# Substitutions in a minibinder for L-lysine-8-amino-7-oxononanoate aminotransferase

The target is L-lysine-8-amino-7-oxononanoate aminotransferase from Pseudomonadota.

Target sequence: MISKPQADGAIFTHGFTYSGHPVSCAAGLKNIEIMERENLCEHVEDVGDYFERRLHELEELEIVGDVRGRKFMMCLENVADKTTKELIAPEAKVGNRIADECQQRGLIVRPLAHMNILSPTLILNRDHVDFVVATLRESIEATTASLKADGYLPR

Starting binder: QRVDDAADVERMLRETLARLELRAAQGDRRAANYANAVRELMAQWDSGDPFDQEFVREIIPVFYNEFVN

Predicted complex (target, then binder):
Amino acid sequence: MISKPQADGAIFTHGFTYSGHPVSCAAGLKNIEIMERENLCEHVEDVGDYFERRLHELEELEIVGDVRGRKFMMCLENVADKTTKELIAPEAKVGNRIADECQQRGLIVRPLAHMNILSPTLILNRDHVDFVVATLRESIEATTASLKADGYLPR
Amino acid sequence: QRVDDAADVERMLRETLARLELRAAQGDRRAANYANAVRELMAQWDSGDPFDQEFVREIIPVFYNEFVN
């Protein structure tokens, strides 16, 4: 289903990749022909810088040990202890738990072992960034609670 | 910077995994988890799914630069 608003909320999937790759951005942003004026690159960089900054706020969350990357290729590294960087037991599948919680809230996030890879192809403005960050926060908090309930994290 | 050549993808996957396995064998438990991530990327590459393969092309240079270079 194609929709402009958060109704497509899944934000994806008409053949685009999870990539800040310039080709993917150009392919996913057909209306950017209107913005092929000199401001396109500046806008993409501004929104990407904002995304990077807002994602780093998630470092306050208990299991987020590191947020790495640049602009639209970001990675959350989830850990059991933020000081020692001790990892959560692989059997807990923390990356998948976060991805499942995000999916329930209309966000597709790719798990990779203990990590989540964030390369959205449809972020066009700061409001989209705000949605992604808020959704990740809720999903990670729910995941943290379930990990504790299942005995993978201390209470 | 996406990797276009499939042979380069496959080489970078193998070299990154080998380096991480060596670190894990030396007691680096974080390297063991990163090795698991690379094995997941290899499985995604070998699946033949074009969306998975595109993801691998985009992410493997990041891992390669981090752990090999």

All structures and effects of sequence changes described here come from computational predictions, not measurements.

## Trial 1: E40I+D52L+F55E+I59V

Problem: How does the starting design, the current lead, respond to these four substitutions?

Solution: It becomes a far poorer predicted binder, with no reliable placement. In helix 3, binder Asp52 pairs with target Arg110, while Phe55 and Ile59 meet target Ile117. In helix 2, Glu40 hydrogen-bonds to the target's Ala113 backbone. Disrupting any of these could contribute.

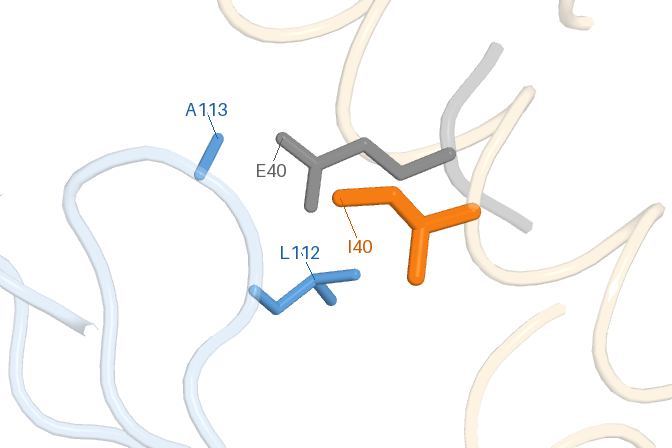
E40I beside target Leu112 and Ala113, with the old side chain gray, the new orange and target residues blue. In every panel, a dashed line is a polar contact in that particular model; the text goes by what most predictions agree on, which may be fewer bonds.

## Trial 2: R30D+N33E

Problem: What do two more acids in helix 2 do?

Solution: Much weaker binding is expected, and the docking is uncertain. Binder Arg30 originally forms a salt bridge with target Glu77, and Asn33 touches target Leu87. Aspartate probably turns that attraction into repulsion.

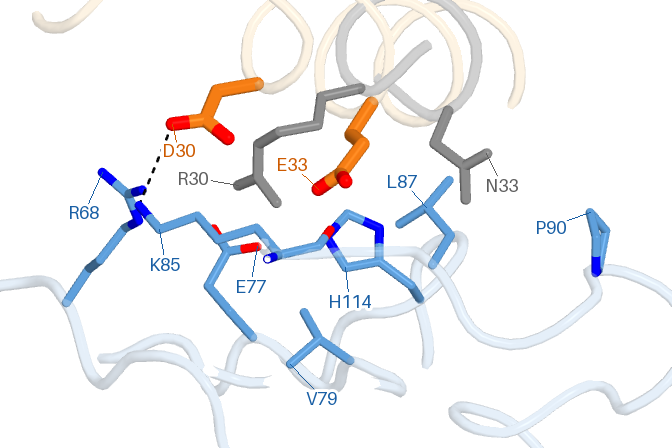
R30D and N33E near target Glu77, Lys85 and Leu87.

## Trial 3: R2D+R30E+A37M+L41Y

Problem: What if two charge reversals accompany two larger side chains?

Solution: The combination is predicted to be deleterious. The binder repositions: residue 30 trades target Glu77 for Arg110, while residues 37 and 41 leave target Leu112, the first for Arg110 and Ile117, the second for Met73. Binder loop residue 2 has no lasting contact either way.

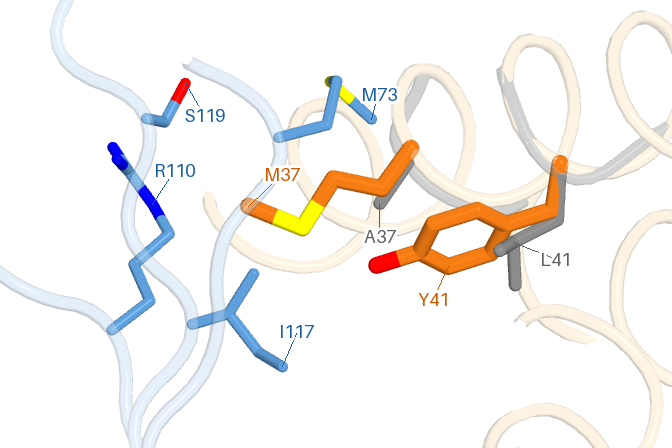
A37M and L41Y near target Met73, Arg110 and Ile117, with the old binder overlaid on the new pose.

## Trial 4: A37E+F63H

Problem: Can these two positions be more polar?

Solution: The variant is a much poorer predicted binder and cannot be placed reliably. Binder Ala37 and helix 3's Phe63 both lie against target Leu112, a hydrophobic surface likely ill suited to polar groups.

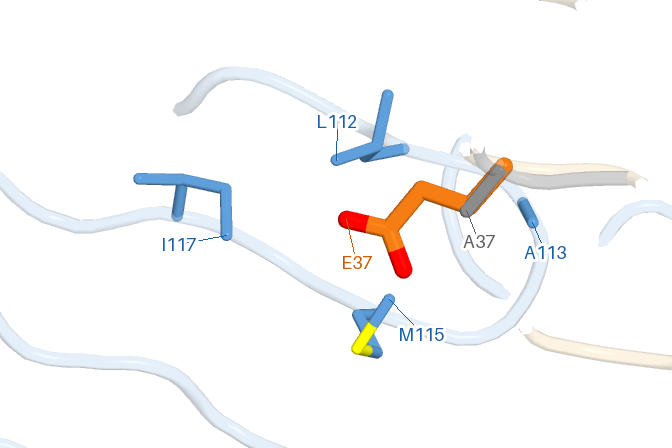
A37E overlaid on the earlier pose, near target Leu112 and Met115.

## Trial 5: F51I+F55T

Problem: What follows from replacing two rings in helix 3?

Solution: Predicted binding weakens sharply. Binder Thr55 hydrogen-bonds to target Arg110, apparently a poor exchange for phenylalanine's packing against Arg110 and Ile117. Binder Ile51 only grazes the target, and Arg30 loses its hydrogen bond to the target's Lys85 backbone.

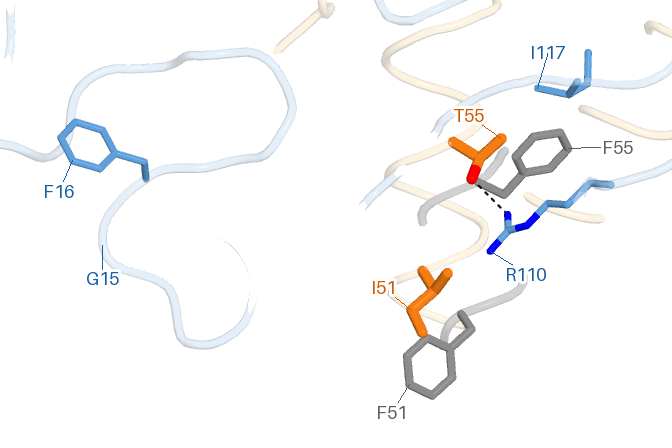
F51I and F55T near target Arg110 and Ile117.

## Trial 6: R29K+Q44D+F51E+E58I

Problem: How does this redistribution of charge across helices 2 and 3 fare?

Solution: It gives a better predicted binder, which becomes the current lead. Binder Asp44 turns glutamine's hydrogen bond with target Arg110 into a salt bridge, and nonpolar Ile58 settles against target Met73, which glutamate only brushed. Either could explain the gain, though neither is isolated. Binder residues 29 and 51 make no steady contact.

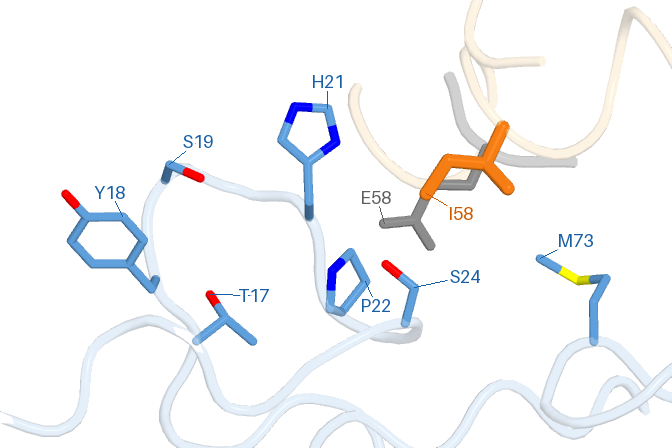
E58I beside target Pro22 and Met73.

## Trial 7: L41M+D44K+I58V+F63D

Problem: What happens when two conservative swaps join two charge changes?

Solution: The set is predicted to be strongly deleterious, leaving no dependable complex. Binder Lys44 may repel target Arg110, which aspartate attracted. Binder residues 41, 58 and 63 previously met hydrophobic target Leu112 or Met73, so Asp63 also looks mismatched.

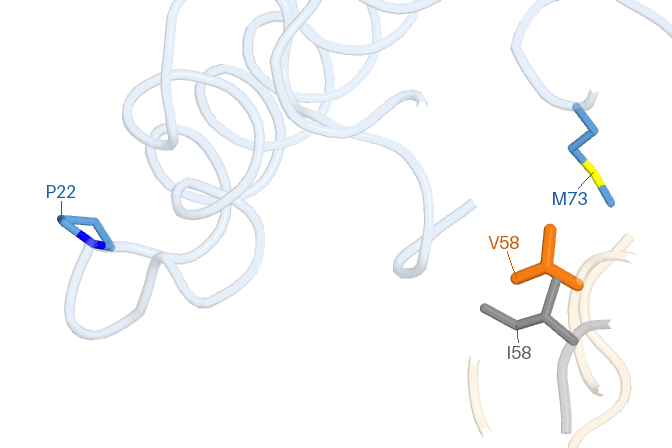
I58V beside target Pro22 and Met73.

## Trial 8: A37E+E51V+D52M+F55L

Problem: Can helix 3 shed two acids and a ring while helix 2 gains an acid?

Solution: This is expected to be a far weaker binder. Its position is unresolved, but binder Met52 cannot keep aspartate's salt bridge to target Arg110, and Glu37 would put charge beside target Leu112.

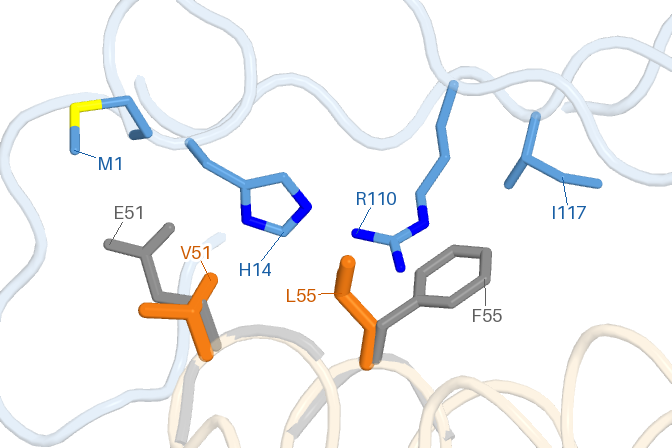
E51V and F55L overlaid on the earlier pose, near target Arg110 and Ile117.

## Trial 9: R30E+E40D+E51F+I58V

Problem: What about a charge reversal, two shorter side chains and a restored ring?

Solution: Predicted binding falls steeply, with no clear docking. Binder Glu30 would face target Glu77 with like charge, while Asp40 and Val58 may fall short of target Ala113 and Met73, respectively.

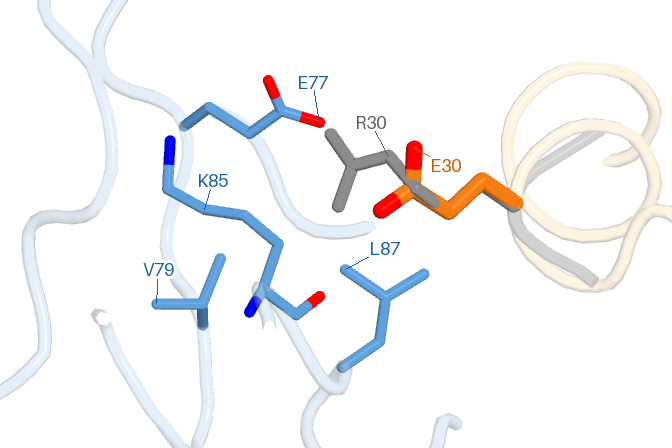
R30E overlaid on the earlier pose, near target Glu77 and Lys85.

## Trial 10: Y34H+A37F+E54I+F63Y

Problem: How does a different arrangement of rings perform alongside E54I?

Solution: It makes a much poorer predicted binder, without a trustworthy pose. Binder His34 may miss tyrosine's hydrogen bond to target Glu77, and Phe37 may crowd target Leu112, where alanine fitted.

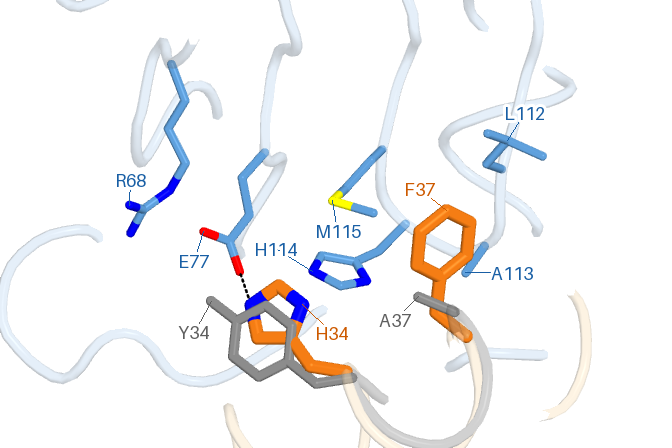
Y34H and A37F near target Glu77, Leu112 and His114.

## Trial 11: N33H+I59M

Problem: What do histidine in helix 2 and methionine in helix 3 bring?

Solution: The pair is predicted to be beneficial and joins the current lead. Binder His33 keeps asparagine's contact with target Leu87, reaches Pro90 and hydrogen-bonds to the Ile88 backbone. Binder residue 59 shifts from target Met73 to Ile117. A ring that both packs and hydrogen-bonds plausibly suits the target's loop, but either substitution could be responsible.

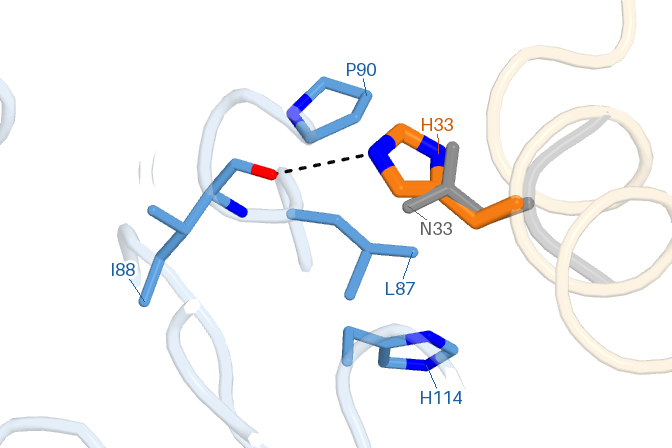
N33H beside target Leu87, Ile88 and Pro90.

## Trial 12: R30H+Y34R+D52E+F55E

Problem: Can charged residues replace two aromatics while positions 30 and 52 also change?

Solution: A far weaker binder is expected, and its placement is uncertain. Binder Arg30 and Tyr34 both engaged target Glu77, and Glu55 seems a poor substitute for phenylalanine against target Leu112 and Ile117.

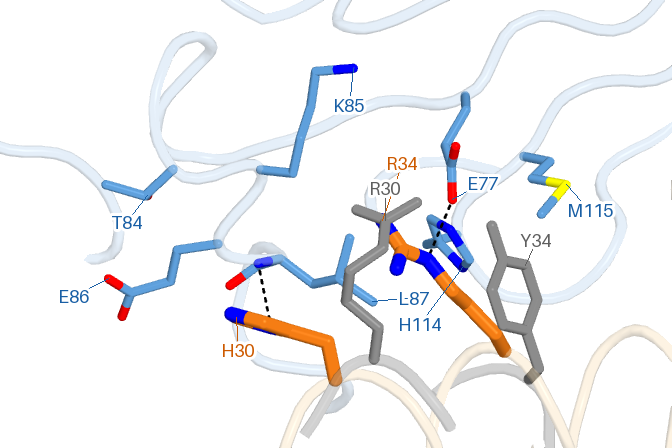
R30H and Y34R near target Glu77, Lys85 and His114.

## Trial 13: D44S+F55A

Problem: What is the effect of two small side chains here?

Solution: The prediction is strongly deleterious. Binder Ser44 loses the salt bridge to target Arg110. Binder Ala55 still touches that arginine but no longer reaches target Leu112 or Ile117, so both charge pairing and packing probably suffer.

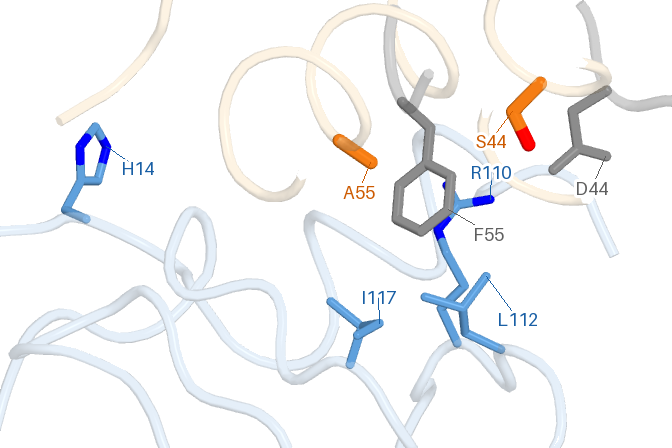
D44S and F55A near target Arg110, Leu112 and Ile117.

## Trial 14: D52T+F55V

Problem: Do branched side chains suit these helix 3 positions?

Solution: Together they yield a far poorer predicted binder. Binder Thr52 gives up the salt bridge with target Arg110, and Val55 retains target Arg110 and Ile117 but misses Leu112.

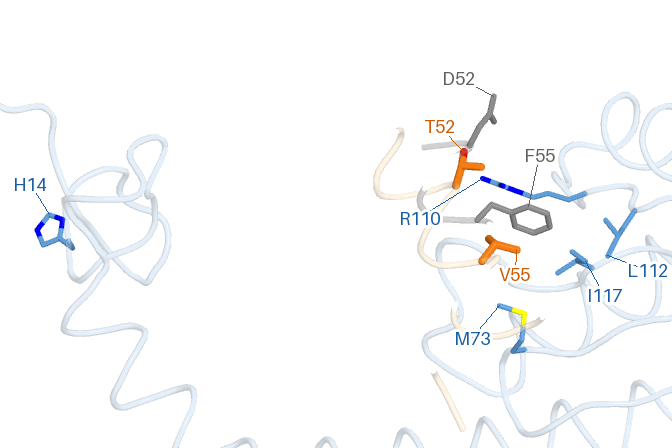
D52T and F55V near target Arg110, Leu112 and Ile117.

## Trial 15: E40Q+D44A+F55M+F63L

Problem: What if two acids become neutral and two rings become aliphatic?

Solution: Binding is expected to be much weaker. Binder Gln40 preserves the hydrogen bond to target Ala113, so likelier causes are Ala44 releasing target Arg110, and Met55 and Leu63 losing target Leu112.

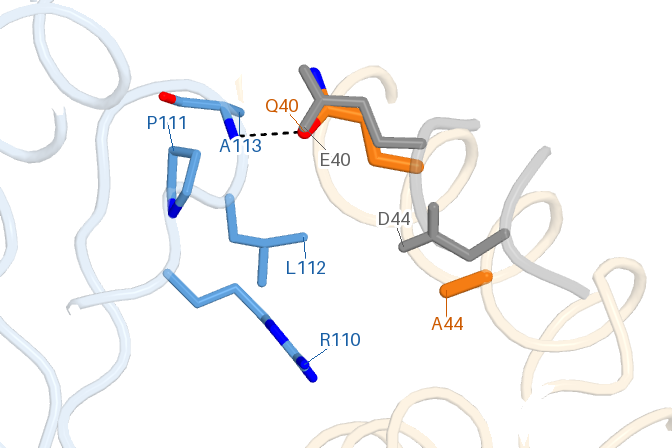
E40Q and D44A near target Arg110, Leu112 and Ala113.

## Trial 16: Y34R+A37I

Problem: How do arginine and isoleucine fare in helix 2?

Solution: They are predicted to be highly deleterious together. Binder Ile37 adds contacts with target Ala113 and Met115, but Arg34 keeps none of tyrosine's, and binder Arg30 loses target Glu77. The extra packing apparently cannot compensate.

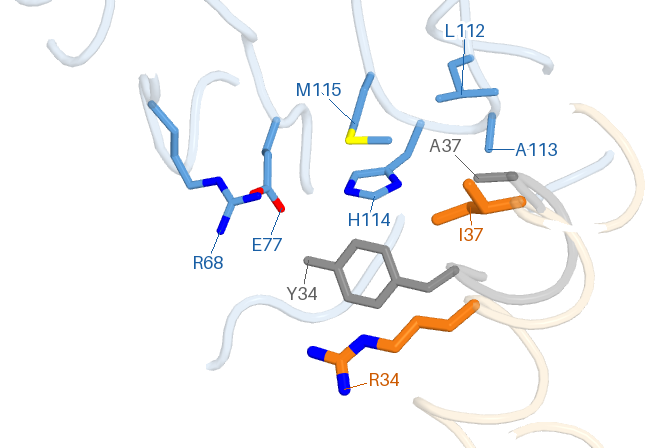
Y34R and A37I near target Glu77, Leu112 and Met115.

## Trial 17: Y34H+A37L+D44E+E51Q

Problem: Are chemically related replacements interchangeable here?

Solution: This set gives a much poorer predicted binder, with no settled pose. Binder Tyr34, Ala37 and Asp44 met target Glu77, Leu112 and Arg110, respectively, and altered side-chain lengths may spoil those fits.

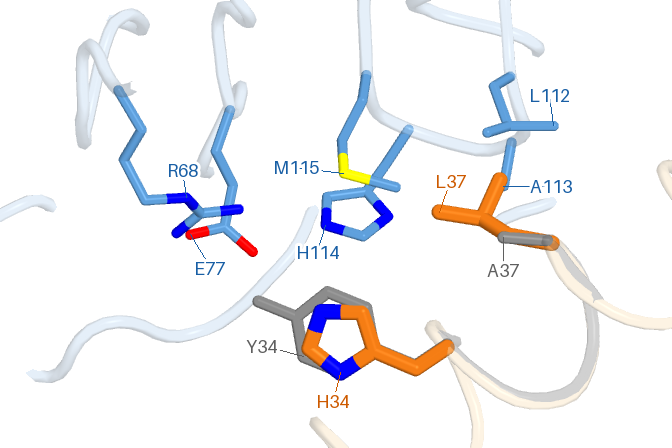
Y34H and A37L overlaid on the earlier pose, near target Glu77 and Leu112.

## Trial 18: E51F+D52Y

Problem: What happens when neighboring acids in helix 3 become aromatic?

Solution: Expected binding drops greatly, and the complex is unresolved. Binder Glu51 only skimmed target Arg110, so losing Asp52's salt bridge to that arginine is the likelier explanation.

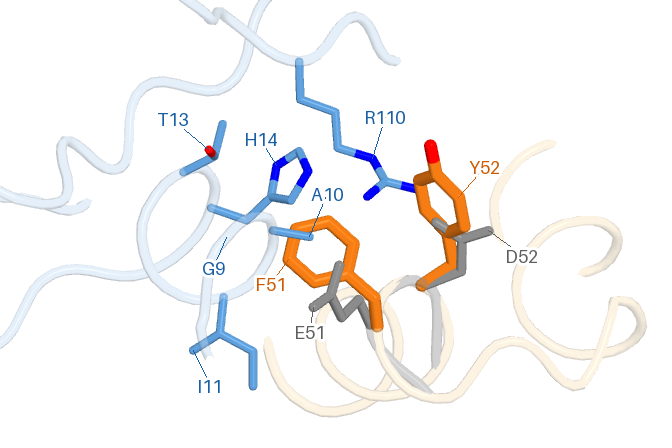
E51F and D52Y overlaid on the earlier pose, near target His14 and Arg110.

## The final design: R29K+N33H+Q44D+F51E+E58I+I59M

The best design combines trials 6 and 11 and is a far better predicted binder than the start, with a confidently modelled interface.

Final sequence: QRVDDAADVERMLRETLARLELRAAQGDKRAAHYANAVRELMADWDSGDPEDQEFVRIMIPVFYNEFVN

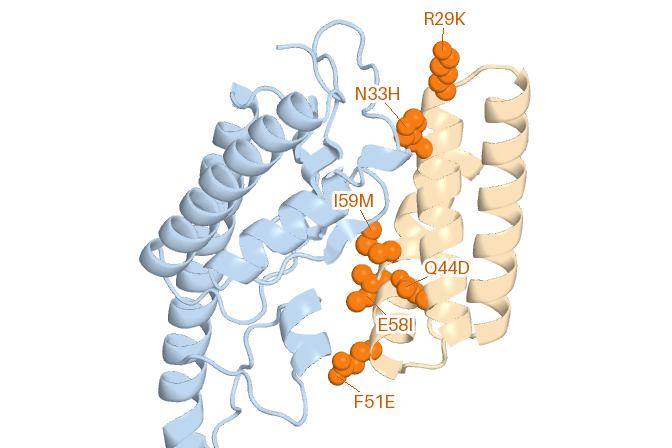
The final complex, with the target pale blue, the binder pale orange and side chains that differ from the start as orange spheres.

## What this target wants

The predictions favor complementary charges around a hydrophobic center. Binder Asp44 and Asp52 pair with target Arg110, while binder Arg30 and Tyr34 offer target Glu77 a positive charge and a hydrogen bond.

Target Leu112 and Ile117 appear to prefer nonpolar partners: the binder's small Ala37, aliphatic Leu41 and Met59, and aromatic Phe55 and Phe63. Binder His33 and Glu40 add hydrogen bonds to the target backbone.

The predictions disfavor acids at binder position 30, removing either aspartate, enlarging Ala37, and replacing Tyr34, Phe55 or Phe63. Because substitutions always came in groups, these individual preferences remain inferences.